User: The target is a HicB family antitoxin from a Mesorhizobium type II toxin-antitoxin system: MAAERGSLICHGFRTAIDEEGMRATRYVPLINGHTGSWRVWFPDVPSFVAVGPTAADALRDAFGAVADRLDYCEAEDLPAPDPRTIDELLDDPEVKVHLSVGAKLVEM

The starting nanobody is: QVQLQESGGGLVQAGGSLRLSCAASGSNSPILLMGWYRQAPGKQRELVAHSFDDGSTEYADSVKGRFTISRDNAKNTVYLQMNSLKPEDTAVYYCNAEIERTPTIYYAYWGQGTQVTVSS

Here is the predicted structure of the unmutated complex.
């Protein structure tokens, strides 16, 4: 239902993302955590998890890491990962498992 | 240089049990998470269970009550006890670990997978 969807998505975060990190905002992250220990990762950009004492810190570092991955792909002439929309991710069984244990998708 | 080595897969009849093991080697860095994913033919890889460094665990709904994840931090080894196995549990099971690269960035590593086949 709409209320349940709203509880699965966080938005309104304002974090300092530099120009390099702005290219990464096409990718939707998952966040889980609480005061002092926040995890951020991307269903569509696997390989790492950013961890920080605040949600904003973890998000900034996460988008920075994706930007670094995109620079690597460009330098090596490799395809970038394909970003999915929030709606597509809400239907992904693996994402659903994370949501069921308290993670949330972040809409920037 | 980091390697994850799974063991314990095989063929088992429905209702039976298997225990998977996975040892991480090649790093002295803290490990945030060790876990298990599985992928059946023609399907996306899905989470089975996570074990975190603080002792907390997460399970997919489809395995709750039947599978138990446990972790031996001294050996950097994670286990998956799989009971009451069903044919739909048939998949390649992959171990993963999230290992610290910097205080704020952990990298995920994956094993090569071990086949679990549950016959009816």
């Amino acid at each position: 239902m709409a209320a349940e969807r709203g509880s699965l998505i966080c938005h309104g975060f304002r974090t300092a993302i530099d120009e390099e990190g702005m290219r990464a905002t096409r990718y939707v992250p998952l966040i889980n955590g609480h005061t002092g220990s926040w995890r951020v990762w991307f269903p569509d950009v696997p390989s790492f998890v950013a961890v920080g004492p605040t949600a904003a810190d973890a998000l900034r570092d996460a988008f920075g890491a994706v930007a670094d991955r995109l620079d690597y792909c460009e330098a090596e002439d490799l395809p970038a990962p394909d970003p999915r929309t929030i709606d597509e991710l809400l239907d992904d069984p693996e994402v659903k498992v994370h949501l069921s244990v308290g993670a949330k998708l972040v809409e920037m | 240089q980091v390697q994850l080595q799974e063991s314990g897969g095989g063929l088992v009849q429905a209702g039976g049990s298997l225990r998977l093991s996975c040892a991480a080697s090649g790093s002295n860095s803290p490990i945030l998470l060790m876990g298990w994913y599985r992928q059946a033919p023609g399907k996306q890889r899905e989470l089975v269970a996570h074990s975190f460094d603080d002792g907390s665990t997460e399970y997919a709904d489809s395995v709750k009550g039947r599978f138990t994840i446990s972790r031996d931090n001294a050996k950097n080894t994670v286990y998956l006890q799989m009971n009451s196995l069903k044919p739909e549990d048939t998949a390649v099971y992959y171990c993963n670990a999230e290992i610290e690269r910097t205080p704020t960035i952990y990298y995920a590593y994956w094993g090569q997978g071990t086949q679990v086949t549950v016959s009816s």

Where does it sit?

Reply: Its CDR3 pairs backbone to backbone with target S47, V49 and V51. CDR1 and CDR2 lean on target R39, while framework and CDR2 residues meet the helical target residues E94, V97 and V101. Numbering is sequential along each chain. All structures and outcomes here are computed, with no experimental confirmation.

User: What does binder substitution L33F do?

Reply: L33, in CDR1, only grazes target R39. With phenylalanine the modelled interaction gets weaker. No reliable pose emerges; the ring may be too bulky here.

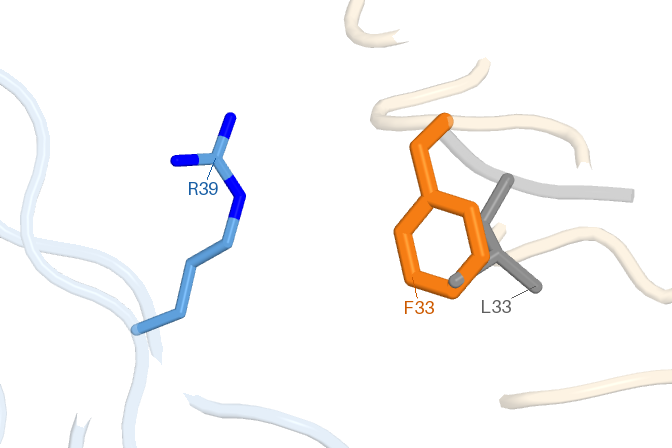
L33F beside target R39, with the old side chain gray, the new one orange and the target blue. Each close-up shows one of several predicted models, with close polar atoms joined by dashes; some don't hold up in repeat predictions, and the text doesn't count them.

User: And F52W/I105E?

Reply: F52 in CDR2 rests on target R39, and I105 in CDR3 on target A50. The pair is expected to reduce affinity, and the mutant's placement is uncertain. Putting a charge at a nonpolar contact could be costly, but neither substitution is isolated.

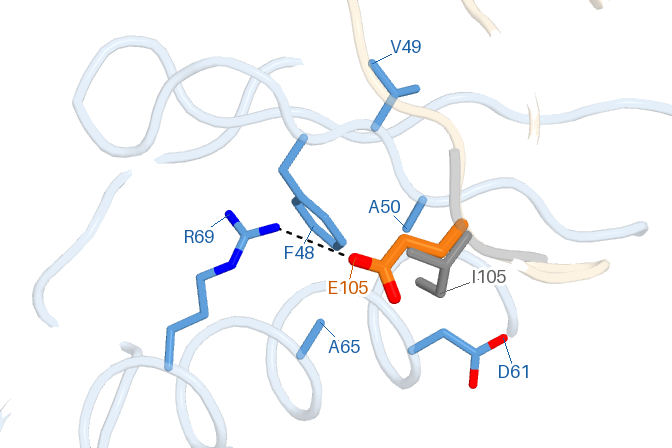
I105E among target residues including F48, A50 and D61.

User: What about L32Q/Y106W?

Reply: L32 in CDR1 lies against target R39. Y106 in CDR3 shares a backbone hydrogen bond with target V49 and leans on V51. The modelled interaction weakens, leaving no dependable pose. Either substitution could be responsible.

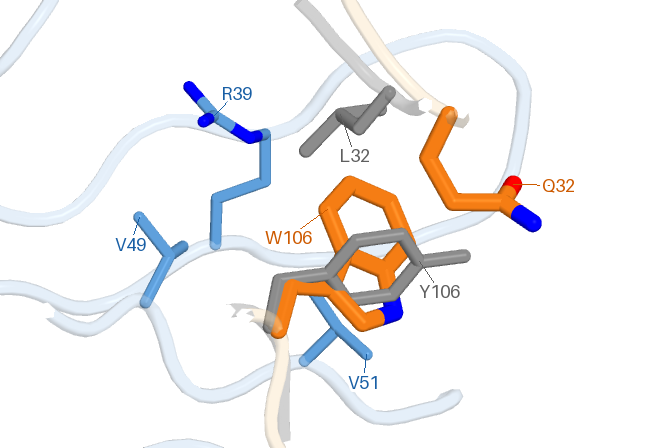
L32Q/Y106W with target R39, V49 and V51.

User: Y106Q on its own?

Reply: This replaces the tyrosine lying on target V51 and is expected to reduce affinity. The model cannot place the mutant with confidence. Flexible, polar glutamine probably covers valine less well than a ring does.

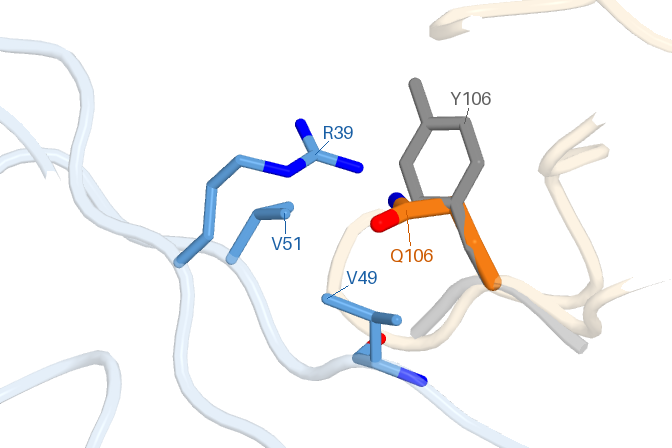
Y106Q near target R39, V49 and V51.

User: How does L33T/Y106P fare?

Reply: L33 brushes target R39, while Y106 contacts target V49 and V51. The modelled interaction gets weaker, with no settled pose. Proline lacks a backbone NH and could disrupt strand pairing, though its effect cannot be separated from the threonine's.

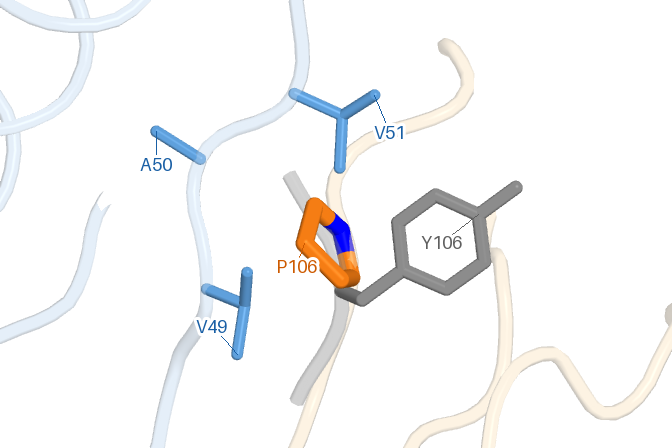
Y106P laid onto the earlier design's pose, with target V49, A50 and V51.

User: And L33Q?

Reply: Again the leucine at the edge of target R39 is replaced. The modelled interaction gets stronger, making this mutant the running best. Q33 has no consistent target contact, but binder T104 gains a hydrogen bond to target D61. The benefit may be indirect, through how CDR3 sits.

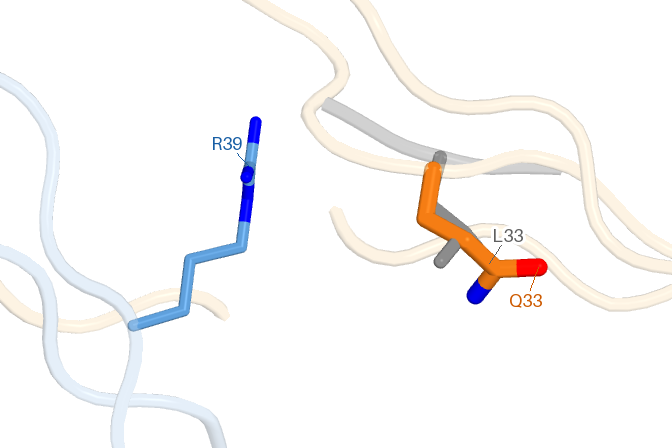
L33Q beside target R39.

User: What does Y106W do on that background?

Reply: Y106 pairs with target V49 and covers V51. Tryptophan is expected to reduce affinity greatly, and no trustworthy pose results. Being aromatic is apparently not enough, and the larger ring may fit poorly.

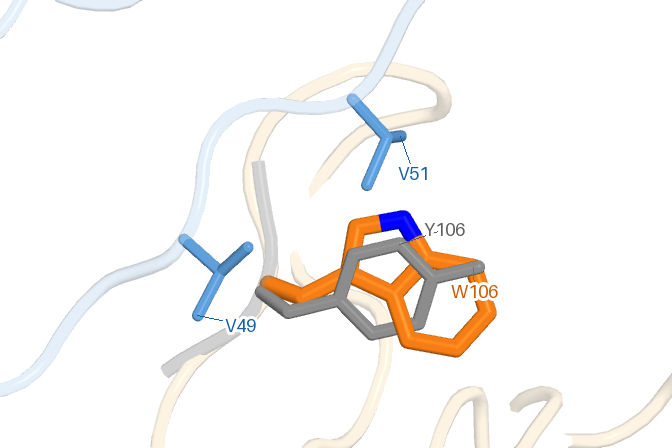
Y106W with target V49 and V51.

User: Y106I instead?

Reply: The same tyrosine over target V51 becomes a branched aliphatic residue. The modelled interaction gets far weaker. The binding geometry is unresolved, but hydrophobicity alone seems unable to stand in for tyrosine's shape.

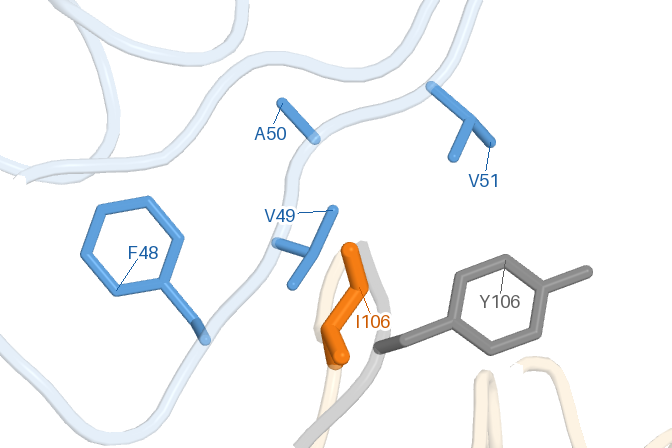
Y106I laid onto the earlier design's pose, along target F48 to V51.

User: What about Q33E?

Reply: Q33 makes no lasting contact with the target. Its acidic counterpart is expected to reduce affinity sharply, and the pose becomes uncertain despite the positive target R39 nearby. Contacts do not explain this; the position may tolerate polarity better than negative charge.

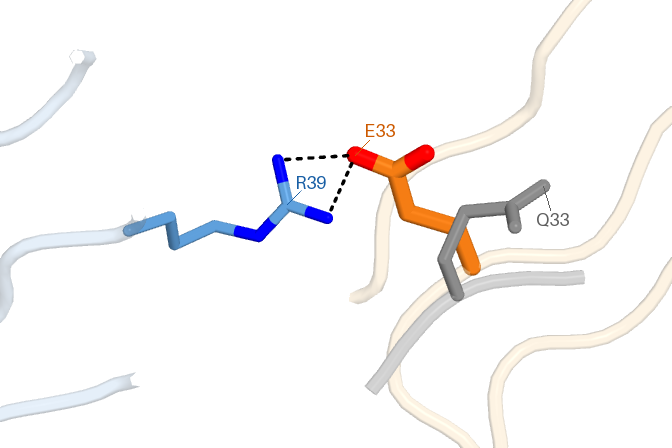
Q33E near target R39.

User: And T104S?

Reply: T104, in CDR3, hydrogen-bonds to target D61 and, through its backbone, to V51. With serine the modelled interaction strengthens, so L33Q/T104S becomes the running best. Both bonds persist, and binder E58 now rests against target V97. Dropping the methyl while keeping the hydroxyl may let the loop settle more easily.

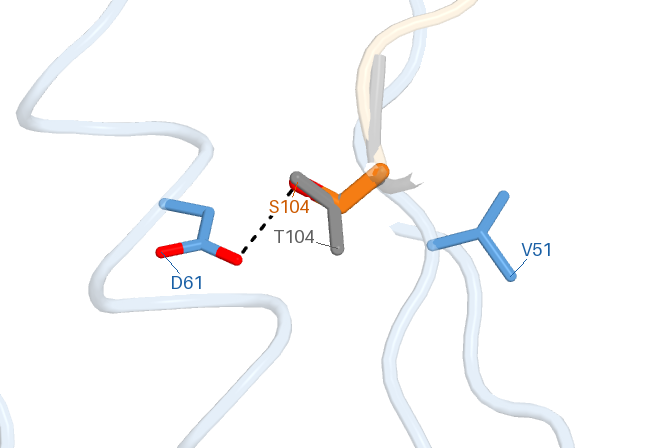
T104S with target V51 and D61.

User: What happens with A108H?

Reply: A108, in CDR3, pairs with the backbone of target S47. Histidine is expected to reduce affinity. The bond stays, H108 and binder Y107 press on S47, and binder D54 bonds to target H34. However, binder L32 leaves target V49, and binder Y37 and L47 lose their respective hydrogen bond and packing with target E94. The larger side chain may shift the whole nanobody.

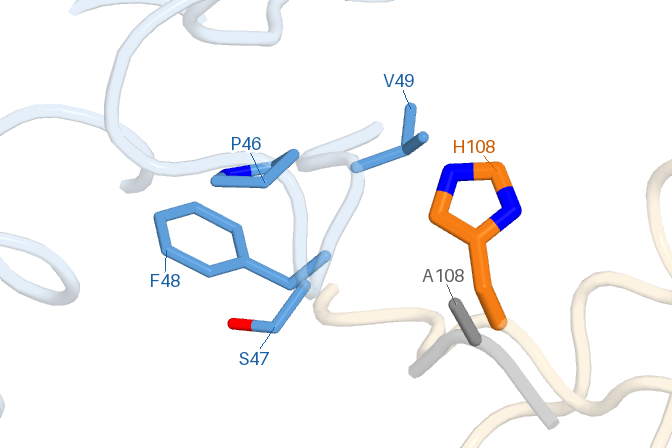
A108H beside target P46, S47, F48 and V49.

User: And A108E?

Reply: The same alanine opposite target S47 becomes acidic. Here the modelled interaction gets much weaker. The backbone bond holds and binder E98 gains a salt bridge to target R39, yet the same L32, Y37 and L47 contacts disappear. Both mutants suggest this position needs a small residue.

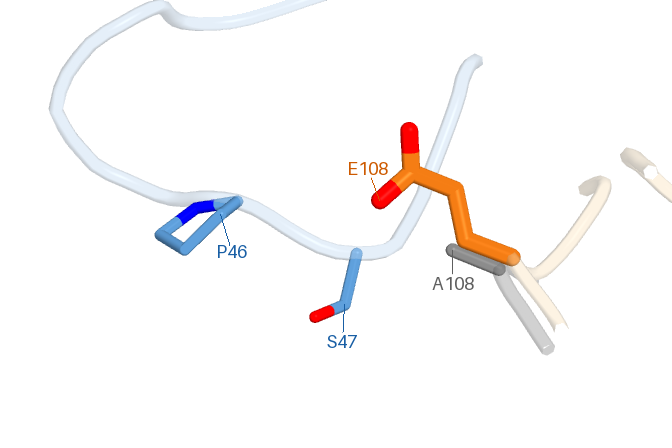
A108E with target P46 and S47.

User: How about Y106S?

Reply: This trades the tyrosine at target V49 and V51 for a short side chain that also bears a hydroxyl. It is expected to reduce affinity substantially, and no clear pose is found. A hydroxyl without the ring presumably leaves V51 uncovered.

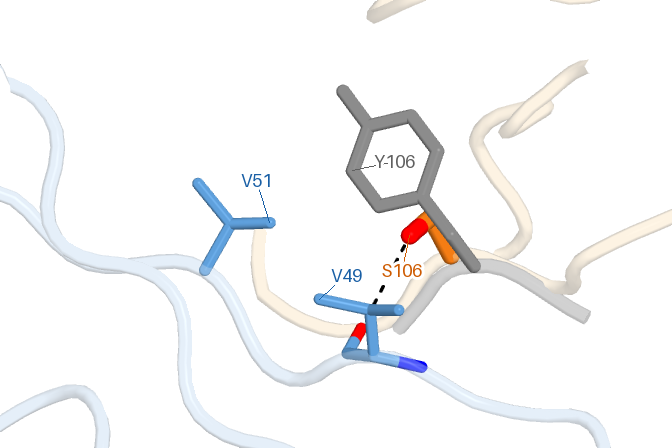
Y106S near target V49 and V51.

User: What does D54T do?

Reply: D54, in CDR2, just skims target H34. The modelled interaction becomes far weaker. T54 finds no stable partner, and binder E58 loses its packing with target V97. Aspartate may suit the histidine or support the loop's turn, but these small contact changes hardly explain so large an effect.

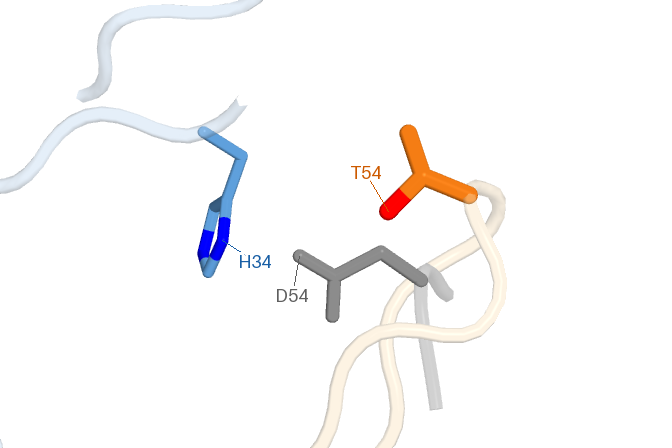
D54T beside target H34.

User: And E98A/R101G?

Reply: Both lie in CDR3. Binder E98 rests on target V49, and its starting salt bridge to target R39 is absent in the running best. Binder R101 has no persistent target contact. The pair is expected to enhance affinity greatly and is carried forward. A98 only brushes V49, and G101 stays out of steady contact. Removing a charge from beside a valine may help, as may glycine's backbone freedom, but neither can be credited alone.

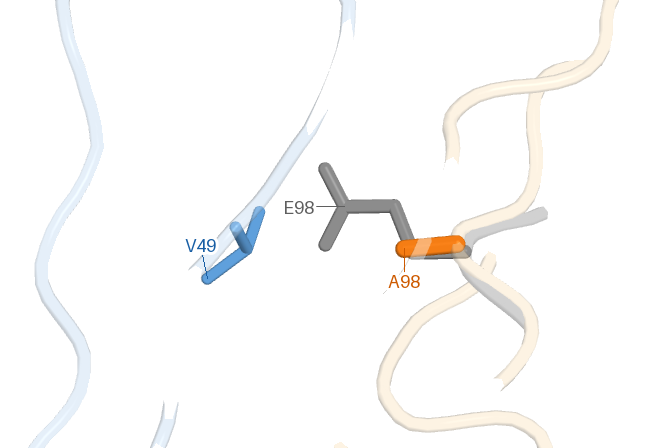
E98A next to target V49.

User: What about Y107F?

Reply: Y107, in CDR3, sits against target F48. Without its hydroxyl, the modelled interaction gets weaker. F107 still meets F48, but binder L47 loses its packing with target E94, and binder E58 its hydrogen bond to target H98. The hydroxyl may indirectly help orient the nanobody toward these helical residues.

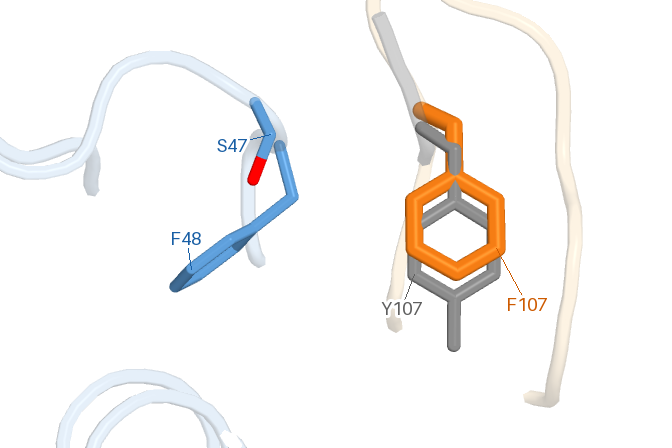
Y107F with target S47 and F48.

User: Which design comes out best overall?

Reply: L33Q/E98A/R101G/T104S, whose modelled interaction is far stronger than the starting design's and whose interface is confidently predicted: QVQLQESGGGLVQAGGSLRLSCAASGSNSPILQMGWYRQAPGKQRELVAHSFDDGSTEYADSVKGRFTISRDNAKNTVYLQMNSLKPEDTAVYYCNAAIEGTPSIYYAYWGQGTQVTVSS

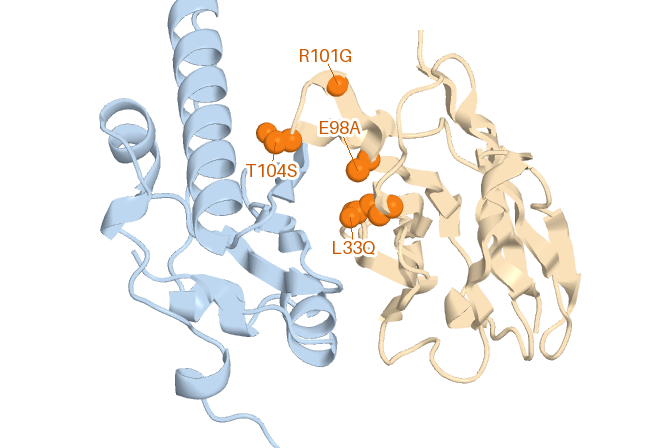
The final complex, with the target pale blue, the binder pale orange and the substituted side chains as orange spheres.

User: So what does this target want from a binder?

Reply: The predictions favor a CDR3 strand in which binder 104, 106 and 108 pair with the backbone of target V51, V49 and S47. Along it they favor a small hydroxyl side chain at 104 for target D61, tyrosine at 106 over target V51, tyrosine at 107 against target F48, and compact alanine at 108. Binder I105 adds packing on target F48, A50 and D61.

Around that strand, binder L32 and F52 cover target R39, and binder D54 bonds to target H34. Binder Y37, L47 and E58 hold the helical patch of target E94, V97, H98 and V101, though no substitution probes them. The predictions also favor neutral glutamine at binder 33, and alanine at 98 together with glycine at 101. They disfavor every tested replacement of binder Y106, larger residues at 108, phenylalanine at 33 or 107, glutamate at 33 and threonine at 54.